Student: The target is a cytidyltransferase-like domain-containing protein, with this sequence: MRRGITFGAFDILHAGHCLMLEEAKKHCDYLIVGLQRDPSITLMGYRGKKKNKPIQAIEEREIQLRANRNVDEIVLYDTEEDLYNLLLKIKPDIRIIGTDWKGKKFTGWDLPIEVYYNSRGHSYSSTELRGRIKNS

The starting design is a 94-residue minibinder: QLLEYLEAFSKEKVEKGKKIVKKIFNESSEEIKKKLLEIALFDYGNGEAKKIVEKYAKKAGIKLDEEVEKVVSILLRAASKEYKKNGLDFSLSF

This is the structural model for those sequences.
């Protein structure tokens, strides 16, 4: 059984998130999603550079992910160090990362884990959706 | 655990990485060591940790290829975990 893992906040789950999870599941038999409780904590570790807190509570984001047919397991984490330690504990066969990270030293770049760079062949985004909501 | 991942690399690459890390700890200032052990691994891609590693690889006469760089990163992260438990009063075990 080939286990894959991908990480994110998955706040305000939209069509883009669903397409990304579908693409990720094509590369593994069992997809684990690392769900970050509060991405703004990571920015606090970088000397207080502000990032928005999630709009949805962790419970809401977990419910939405669990309903996605491509998600087999959800594990919660807080920090980049927690993410790294999850990789050590889970030892996934493949990691799915957005193409924006290609050529960059993402957390866990040094571990000998196969990486698939997820495509961005769609225009769905939280920013675009929020704009439509504001103008409705 | 973390150091078990070194088994994915050749003995040659592992020894080169160890030499670089030992050179950093033997020859760099307390400020540089502390910086690497506290936060530098999260900022490796921003270049600060990478610059320090490149400097000491050059001083050691070692070519810093991708595999040696991964070994160094793993070793520094293991040292950082020990530093967080014990503070500056730890020593390298390799």
């Amino acid at each position: 059984m080939r286990r894959g893992i991908t990480f994110g906040a998955f706040d305000i789950l939209h069509a883009g998130h669903c397409l990304m999870l579908e693409e990720a599941k094509k590369h593994c038999d069992y997809l684990i999603v690392g769900l970050q409780r509060d991405p703004s904590i990571t920015l606090m570790g970088y000397r207080g550079k502000k990032k928005n807190k999630p709009i949805q509570a962790i419970e809401e984001r977990e419910i939405q992910l669990r309903a996605n047919r491509n998600v087999d397991e959800i594990v919660l984490y807080d920090t980049e160090e927690d993410l790294y330690n999850l990789l050590l504990k889970i030892k996934p066969d493949i990691r799915i990362i957005g193409t924006d990270w290609k050529g960059k030293k993402f957390t866990g770049w040094d571990l000998p884990i196969e990486v698939y760079y997820n495509s961005r062949g769609h225009s769905y985004s939280s920013t675009e959706l929020r704009g439509r909501i504001k103008n409705s | 655990q973390l150091l078990e991942y070194l088994e994915a690399f050749s003995k040659e690459k592992v020894e080169k990485g160890k030499k670089i890390v030992k050179k950093i700890f033997n020859e760099s200032s307390e400020e540089i060591k502390k910086k690497l052990l506290e936060i530098a691994l999260f900022d490796y891609g921003n270049g600060e940790a990478k610059k320090i590693v490149e400097k000491y690889a050059k001083k050691a006469g070692i070519k810093l290829d991708e595999e040696v760089e991964k070994v160094v990163s793993i070793l520094l992260r293991a040292a950082s975990k020990e530093y967080k438990k014990n503070g500056l009063d730890f020593s390298l075990s390799f």

Where does it sit?

Tutor: The site includes the target's helical residues E81, Y84, N85, L87 and L88, and loop residues M44 to Y46, K91, K105 and W109 to I113. All structures and outcomes here are computed, not measured. We compare each mutant with the reference, the best design so far.

Student: In binder helix 5, E69 pairs with target K105 and touches W109, while S73 touches W109 and hydrogen-bonds to D110. Say we make E69D and S73E: gain, loss or no real change?

Tutor: A predicted loss. D69 keeps its contacts, but E73 gives up W109 and the hydrogen bond. It also puts a negative charge beside D110, a likely source of repulsion.

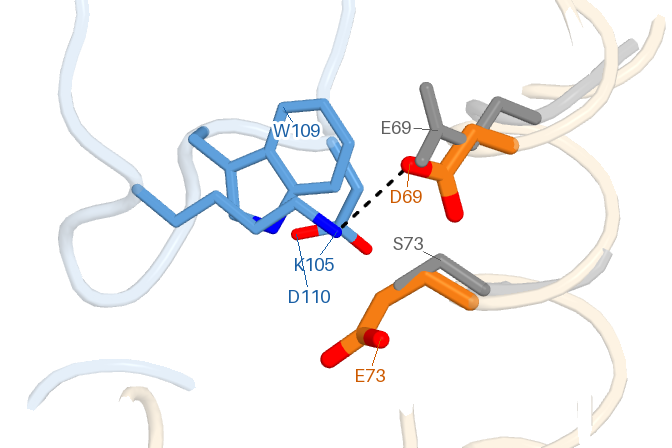
S73E and E69D near target K105, W109 and D110, with old side chains gray, new ones orange and target residues blue. The close-ups each come from a single predicted structure, whose polar contacts are dashed; the text counts only contacts that most of the models share.

Student: Binder F42, in helix 3, lies against target E80 and E81, with a backbone hydrogen bond to Y46. K70, in helix 5, rests on W109 and D110. Do F42Y and K70L make it stick better?

Tutor: No, predicted binding is far worse. The mutant has no reliable placement, so contacts cannot explain it. Removing a positive charge near D110 may contribute.

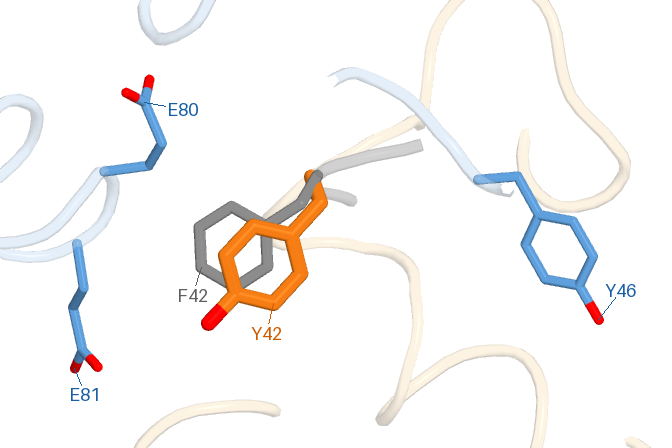
F42Y with target Y46, E80 and E81.

Student: Binder I74 sits against target D110, beside S73 and its hydrogen bond. Are S73F and I74L likely to strengthen binding?

Tutor: No, they probably weaken it greatly. F73 touches W109 and D110 but cannot supply that bond, and L74 only grazes the target. Binder R77 gains contacts with Y84 and D110, while binder Y44 leaves W109. The bulky ring may disturb a close fit.

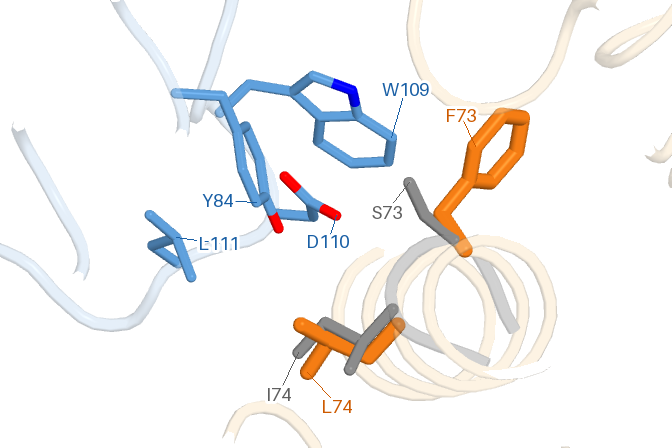
S73F and I74L with target Y84, W109, D110 and L111.

Student: Binder K84, in helix 5, forms a salt bridge with target E81. If I skip I74K with K84S, changing both that and the D110 contact, would I miss a better binder?

Tutor: No, predicted binding falls sharply, with no dependable pose to interpret. Lysine may suit a hydrophobic position poorly, but either substitution could be responsible.

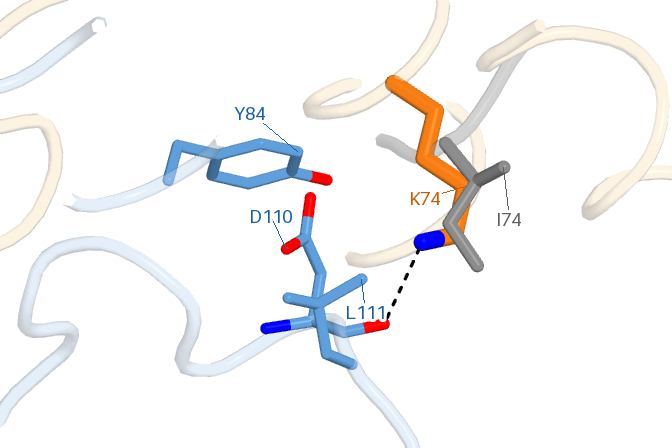
I74K with target Y84, D110 and L111.

Student: F42H and S73H replace the binder's ring near E80 and E81 and its serine at D110. Better or worse than the reference?

Tutor: Worse, in the prediction. H42 keeps only E80, losing E81 and the bond to Y46. H73 retains serine's contacts, hydrogen bond included, so the cost may lie at position 42 or in histidine's bulk.

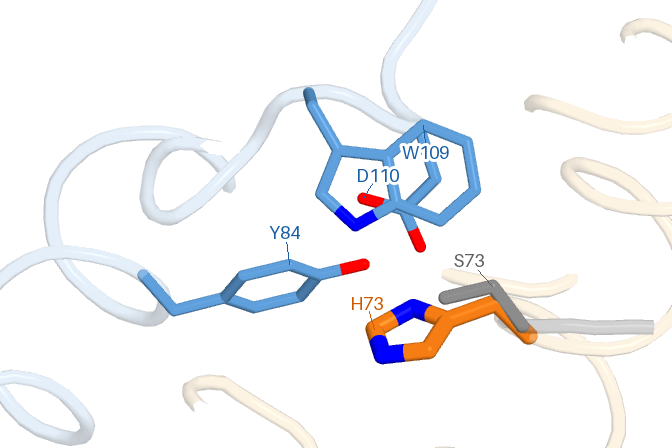
S73H with target Y84, W109 and D110.

Student: Binder E4, in helix 1, brushes target K91, and K84 pairs with E81. What about E4Q with K84I: gain, loss or neither?

Tutor: No real change is predicted. Neither new residue holds a lasting contact, which suggests the K84 salt bridge is dispensable here.

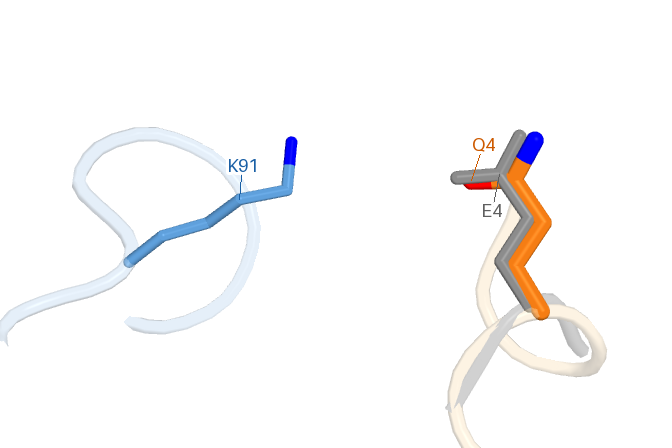
E4Q with target K91.

Student: Binder L2, in helix 1, nestles against target Y84 and L88, while K81, in helix 5, has no steady partner. Do L2Y and K81H improve binding?

Tutor: No, the model has it worsening. Y2 touches the same residues and H81 finds no partner, so the contacts leave this unexplained.

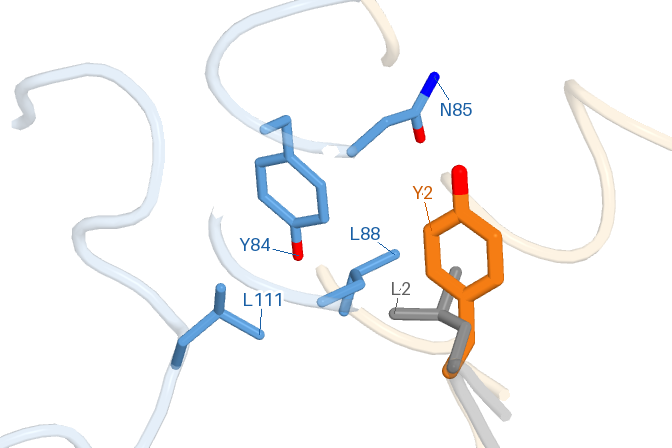
L2Y with target Y84, N85, L88 and L111.

Student: Binder L41, in helix 3, makes no lasting contact, and K70 lies on W109 and D110. Are L41R and K70R likely to strengthen binding?

Tutor: Yes, likely, and this mutant becomes the reference. R41 forms a salt bridge with target E81, while R70 preserves lysine's contacts and charge. The new bridge is a plausible reason, though the substitutions aren't tested separately.

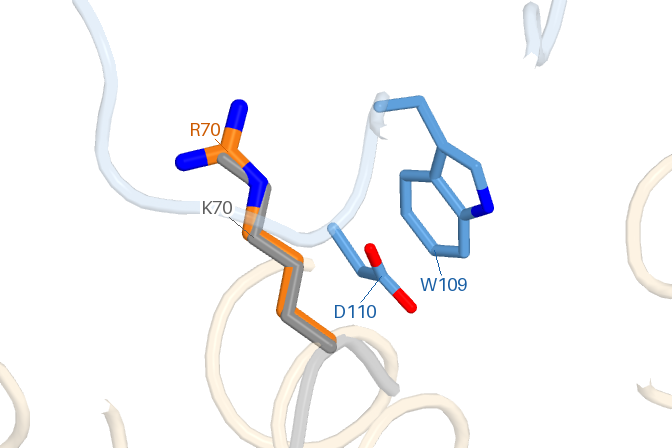
K70R with target W109 and D110.

Student: Binder Y5, in helix 1, covers target L88, L111 and P112, and loop residue D43 skims M44 and Y46. I'm tempted to drop Y5W with D43E. Would I miss anything?

Tutor: Yes, it is predicted to bind better, and both carry forward. W5 keeps tyrosine's contacts and reaches K91 and I113, while E43 has no steady partner. The larger ring probably covers this hydrophobic patch more fully.

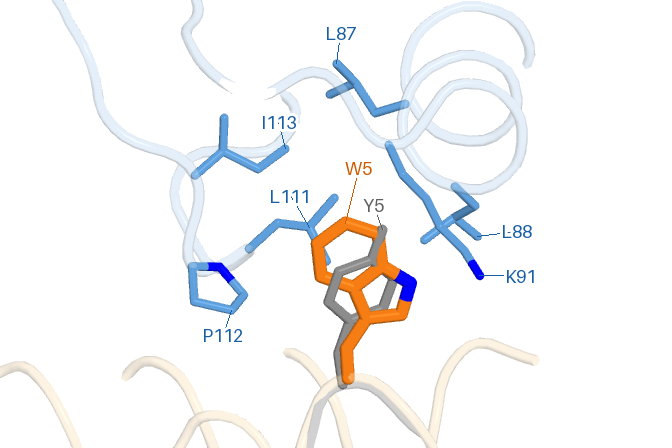
Y5W with target L87, L88, K91, L111, P112 and I113.

Student: Binder L2 touches Y84 and L88, and K81 now grazes N85 and L88. Loop residue G45 and helix 4's K50 are both near target K105. Are L2I, G45A, K50E and K81M together better or worse?

Tutor: Better, by prediction, giving a new reference. I2 keeps leucine's contacts, M81 brushes N85, and A45 settles against K105. E50 turns repulsion from K105 into a salt bridge, an appealing explanation, though credit cannot be divided. Binder R41, F42 and E43 also gain packing on target E81, M44 and G45, respectively.

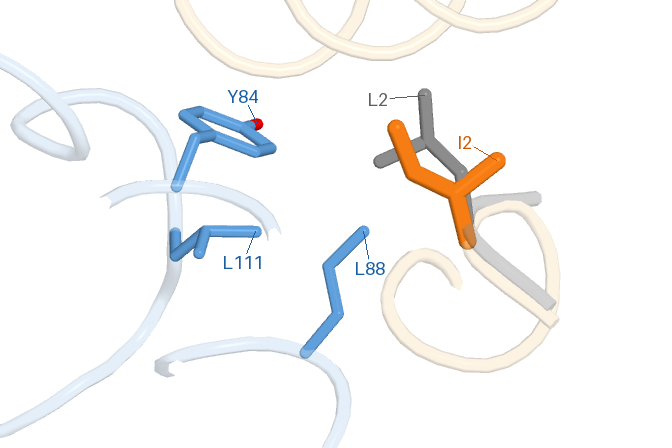
L2I with target Y84, L88 and L111.

Student: In this reference, binder loop residue F9 touches P112. R70 rests on W109 and D110 and hydrogen-bonds to the backbone of D110 and L111. Say we make F9M and R70I: gain or loss?

Tutor: A large predicted loss. M9 leaves P112, and I70 keeps the packing but has no side-chain donor for those bonds. Binder I2, W5 and A8 also lose contacts, suggesting that helix 1 loosens.

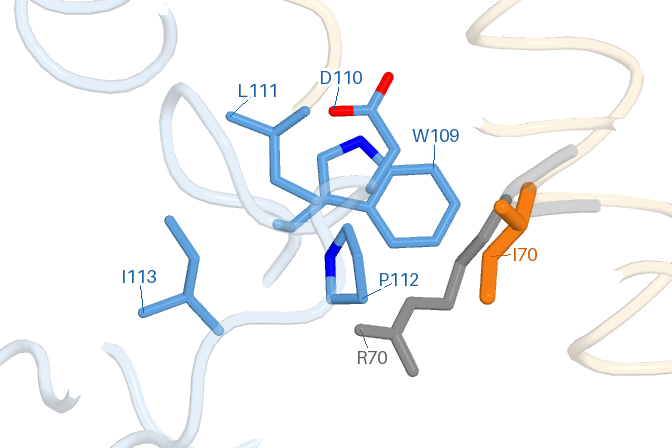
R70I with target W109 to I113.

Student: Binder A8, in helix 1, touches P112, and S73 meets W109 and D110. Do A8V and S73T help it stick?

Tutor: No, computed binding is much worse. V8 still touches P112, but T73 loses W109 and the D110 hydrogen bond, and binder F42 and E43 slip off target M44 and G45. Threonine's extra methyl may misalign its hydroxyl.

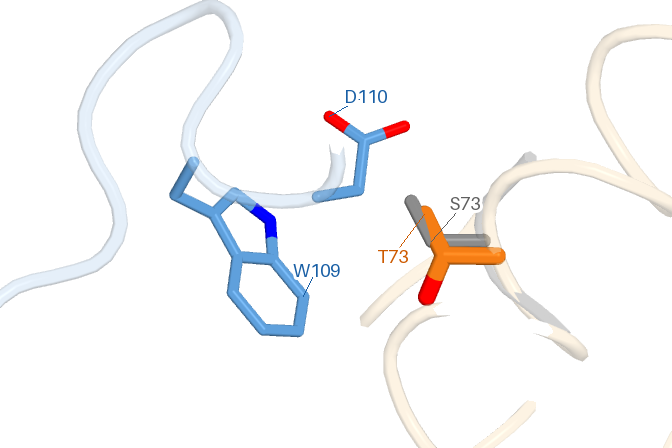
S73T with target W109 and D110.

Student: Binder R41 and K84 pair with E81, E50 pairs with K105, and R70 bonds to the target backbone. Are R41V, E50K, R70Y and K84R likely to strengthen binding?

Tutor: No, they probably weaken it severely. R84 keeps its bridge, but V41 loses E81, K50 faces a like charge, and Y70 packs without the backbone bonds. Binder F9, E43 and I74 shed contacts too. Several of these losses may add up.

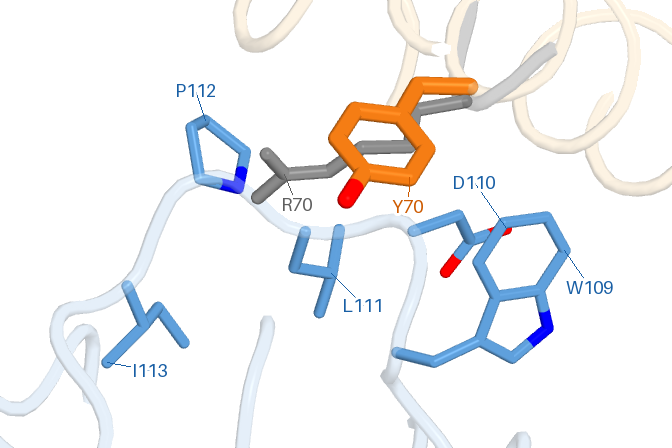
R70Y with target W109 to I113.

Student: Binder I74 now touches D110 and L111, next to the S73 hydrogen bond. Would skipping S73T with I74L mean missing a better binder?

Tutor: No, expected binding declines steeply. T73 again loses W109 and the bond, and L74 makes only glancing contact. E50 gains packing on K105, but the R41 bridge and F42's contact with M44 disappear. Side-chain shape seems to matter here, even between similar residues.

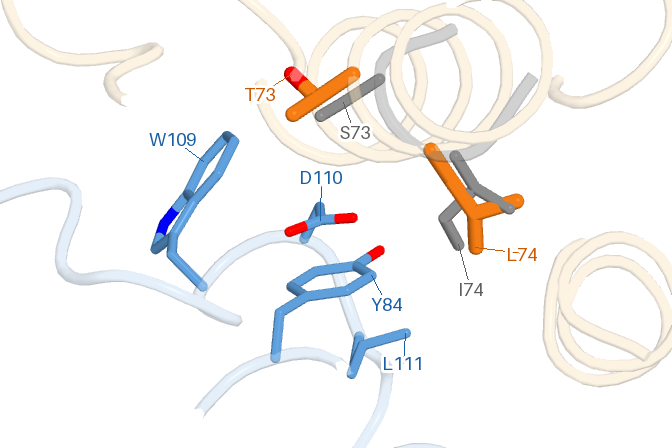
S73T and I74L with target Y84, W109, D110 and L111.

Student: Binder W5 spans the patch from L88 to I113, and A45 touches K105. Is W5Y with A45Q better or worse?

Tutor: Worse, as modelled. Y5 gives up K91 and I113, and binder F42 and E43 lose their contacts. Q45 adds a hydrogen bond to the K105 backbone and E50 gains packing there, evidently without compensating. That fits the earlier case for tryptophan.

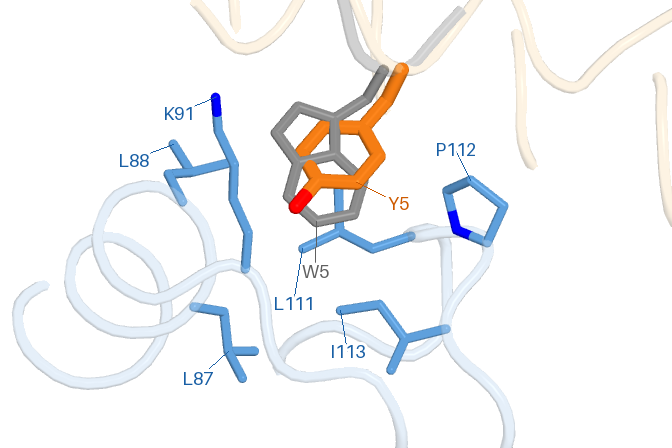
W5Y with target L87, L88, K91, L111, P112 and I113.

Student: Binder F9 touches P112 and K84 pairs with E81. With F9I and K84R, gain, loss or no change?

Tutor: A large predicted loss. I9 leaves P112, as methionine did. R84 keeps its bridge, but R41 loses E81 and F42 loses M44. The missing ring may matter, or R84 may displace R41.

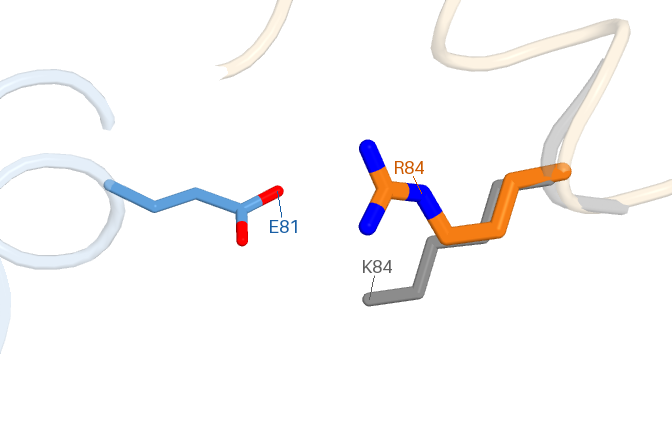
K84R with target E81.

Student: Which design comes out best?

Tutor: The reference carrying L2I, Y5W, L41R, D43E, G45A, K50E, K70R and K81M, predicted to bind far better than the start, with a confidently modelled interface: QILEWLEAFSKEKVEKGKKIVKKIFNESSEEIKKKLLEIARFEYANGEAEKIVEKYAKKAGIKLDEEVERVVSILLRAASMEYKKNGLDFSLSF

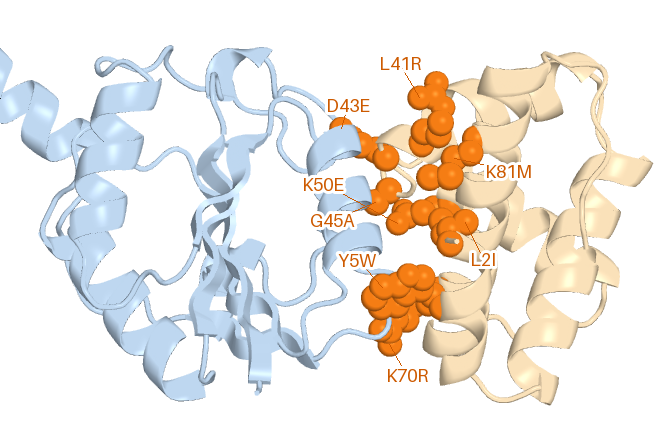
The final complex, with the target pale blue, the binder pale orange and side chains that differ from the start as orange spheres.

Student: So what does this target want from a binder?

Tutor: The predictions favor hydrophobic cover from in and around helix 1: an aliphatic residue at 2 against target Y84 and L88, tryptophan at 5 across L88, L111, P112 and I113, and alanine at 8 and phenylalanine at 9 against P112.

At target W109 to L111, they favor arginine at binder position 70 for backbone hydrogen bonds, a small serine at 73 bonding to D110, and isoleucine at 74. Elsewhere they favor complementary charges: arginine at 41 for target E81, and glutamates at 50 and 69 for K105. Binder K84's bridge appears less important.

They argue against like charges beside D110 or K105, uncharged replacements at 70, anything larger than serine at 73, and losing the ring at 9. Since substitutions always come in groups, each single-position preference remains an inference.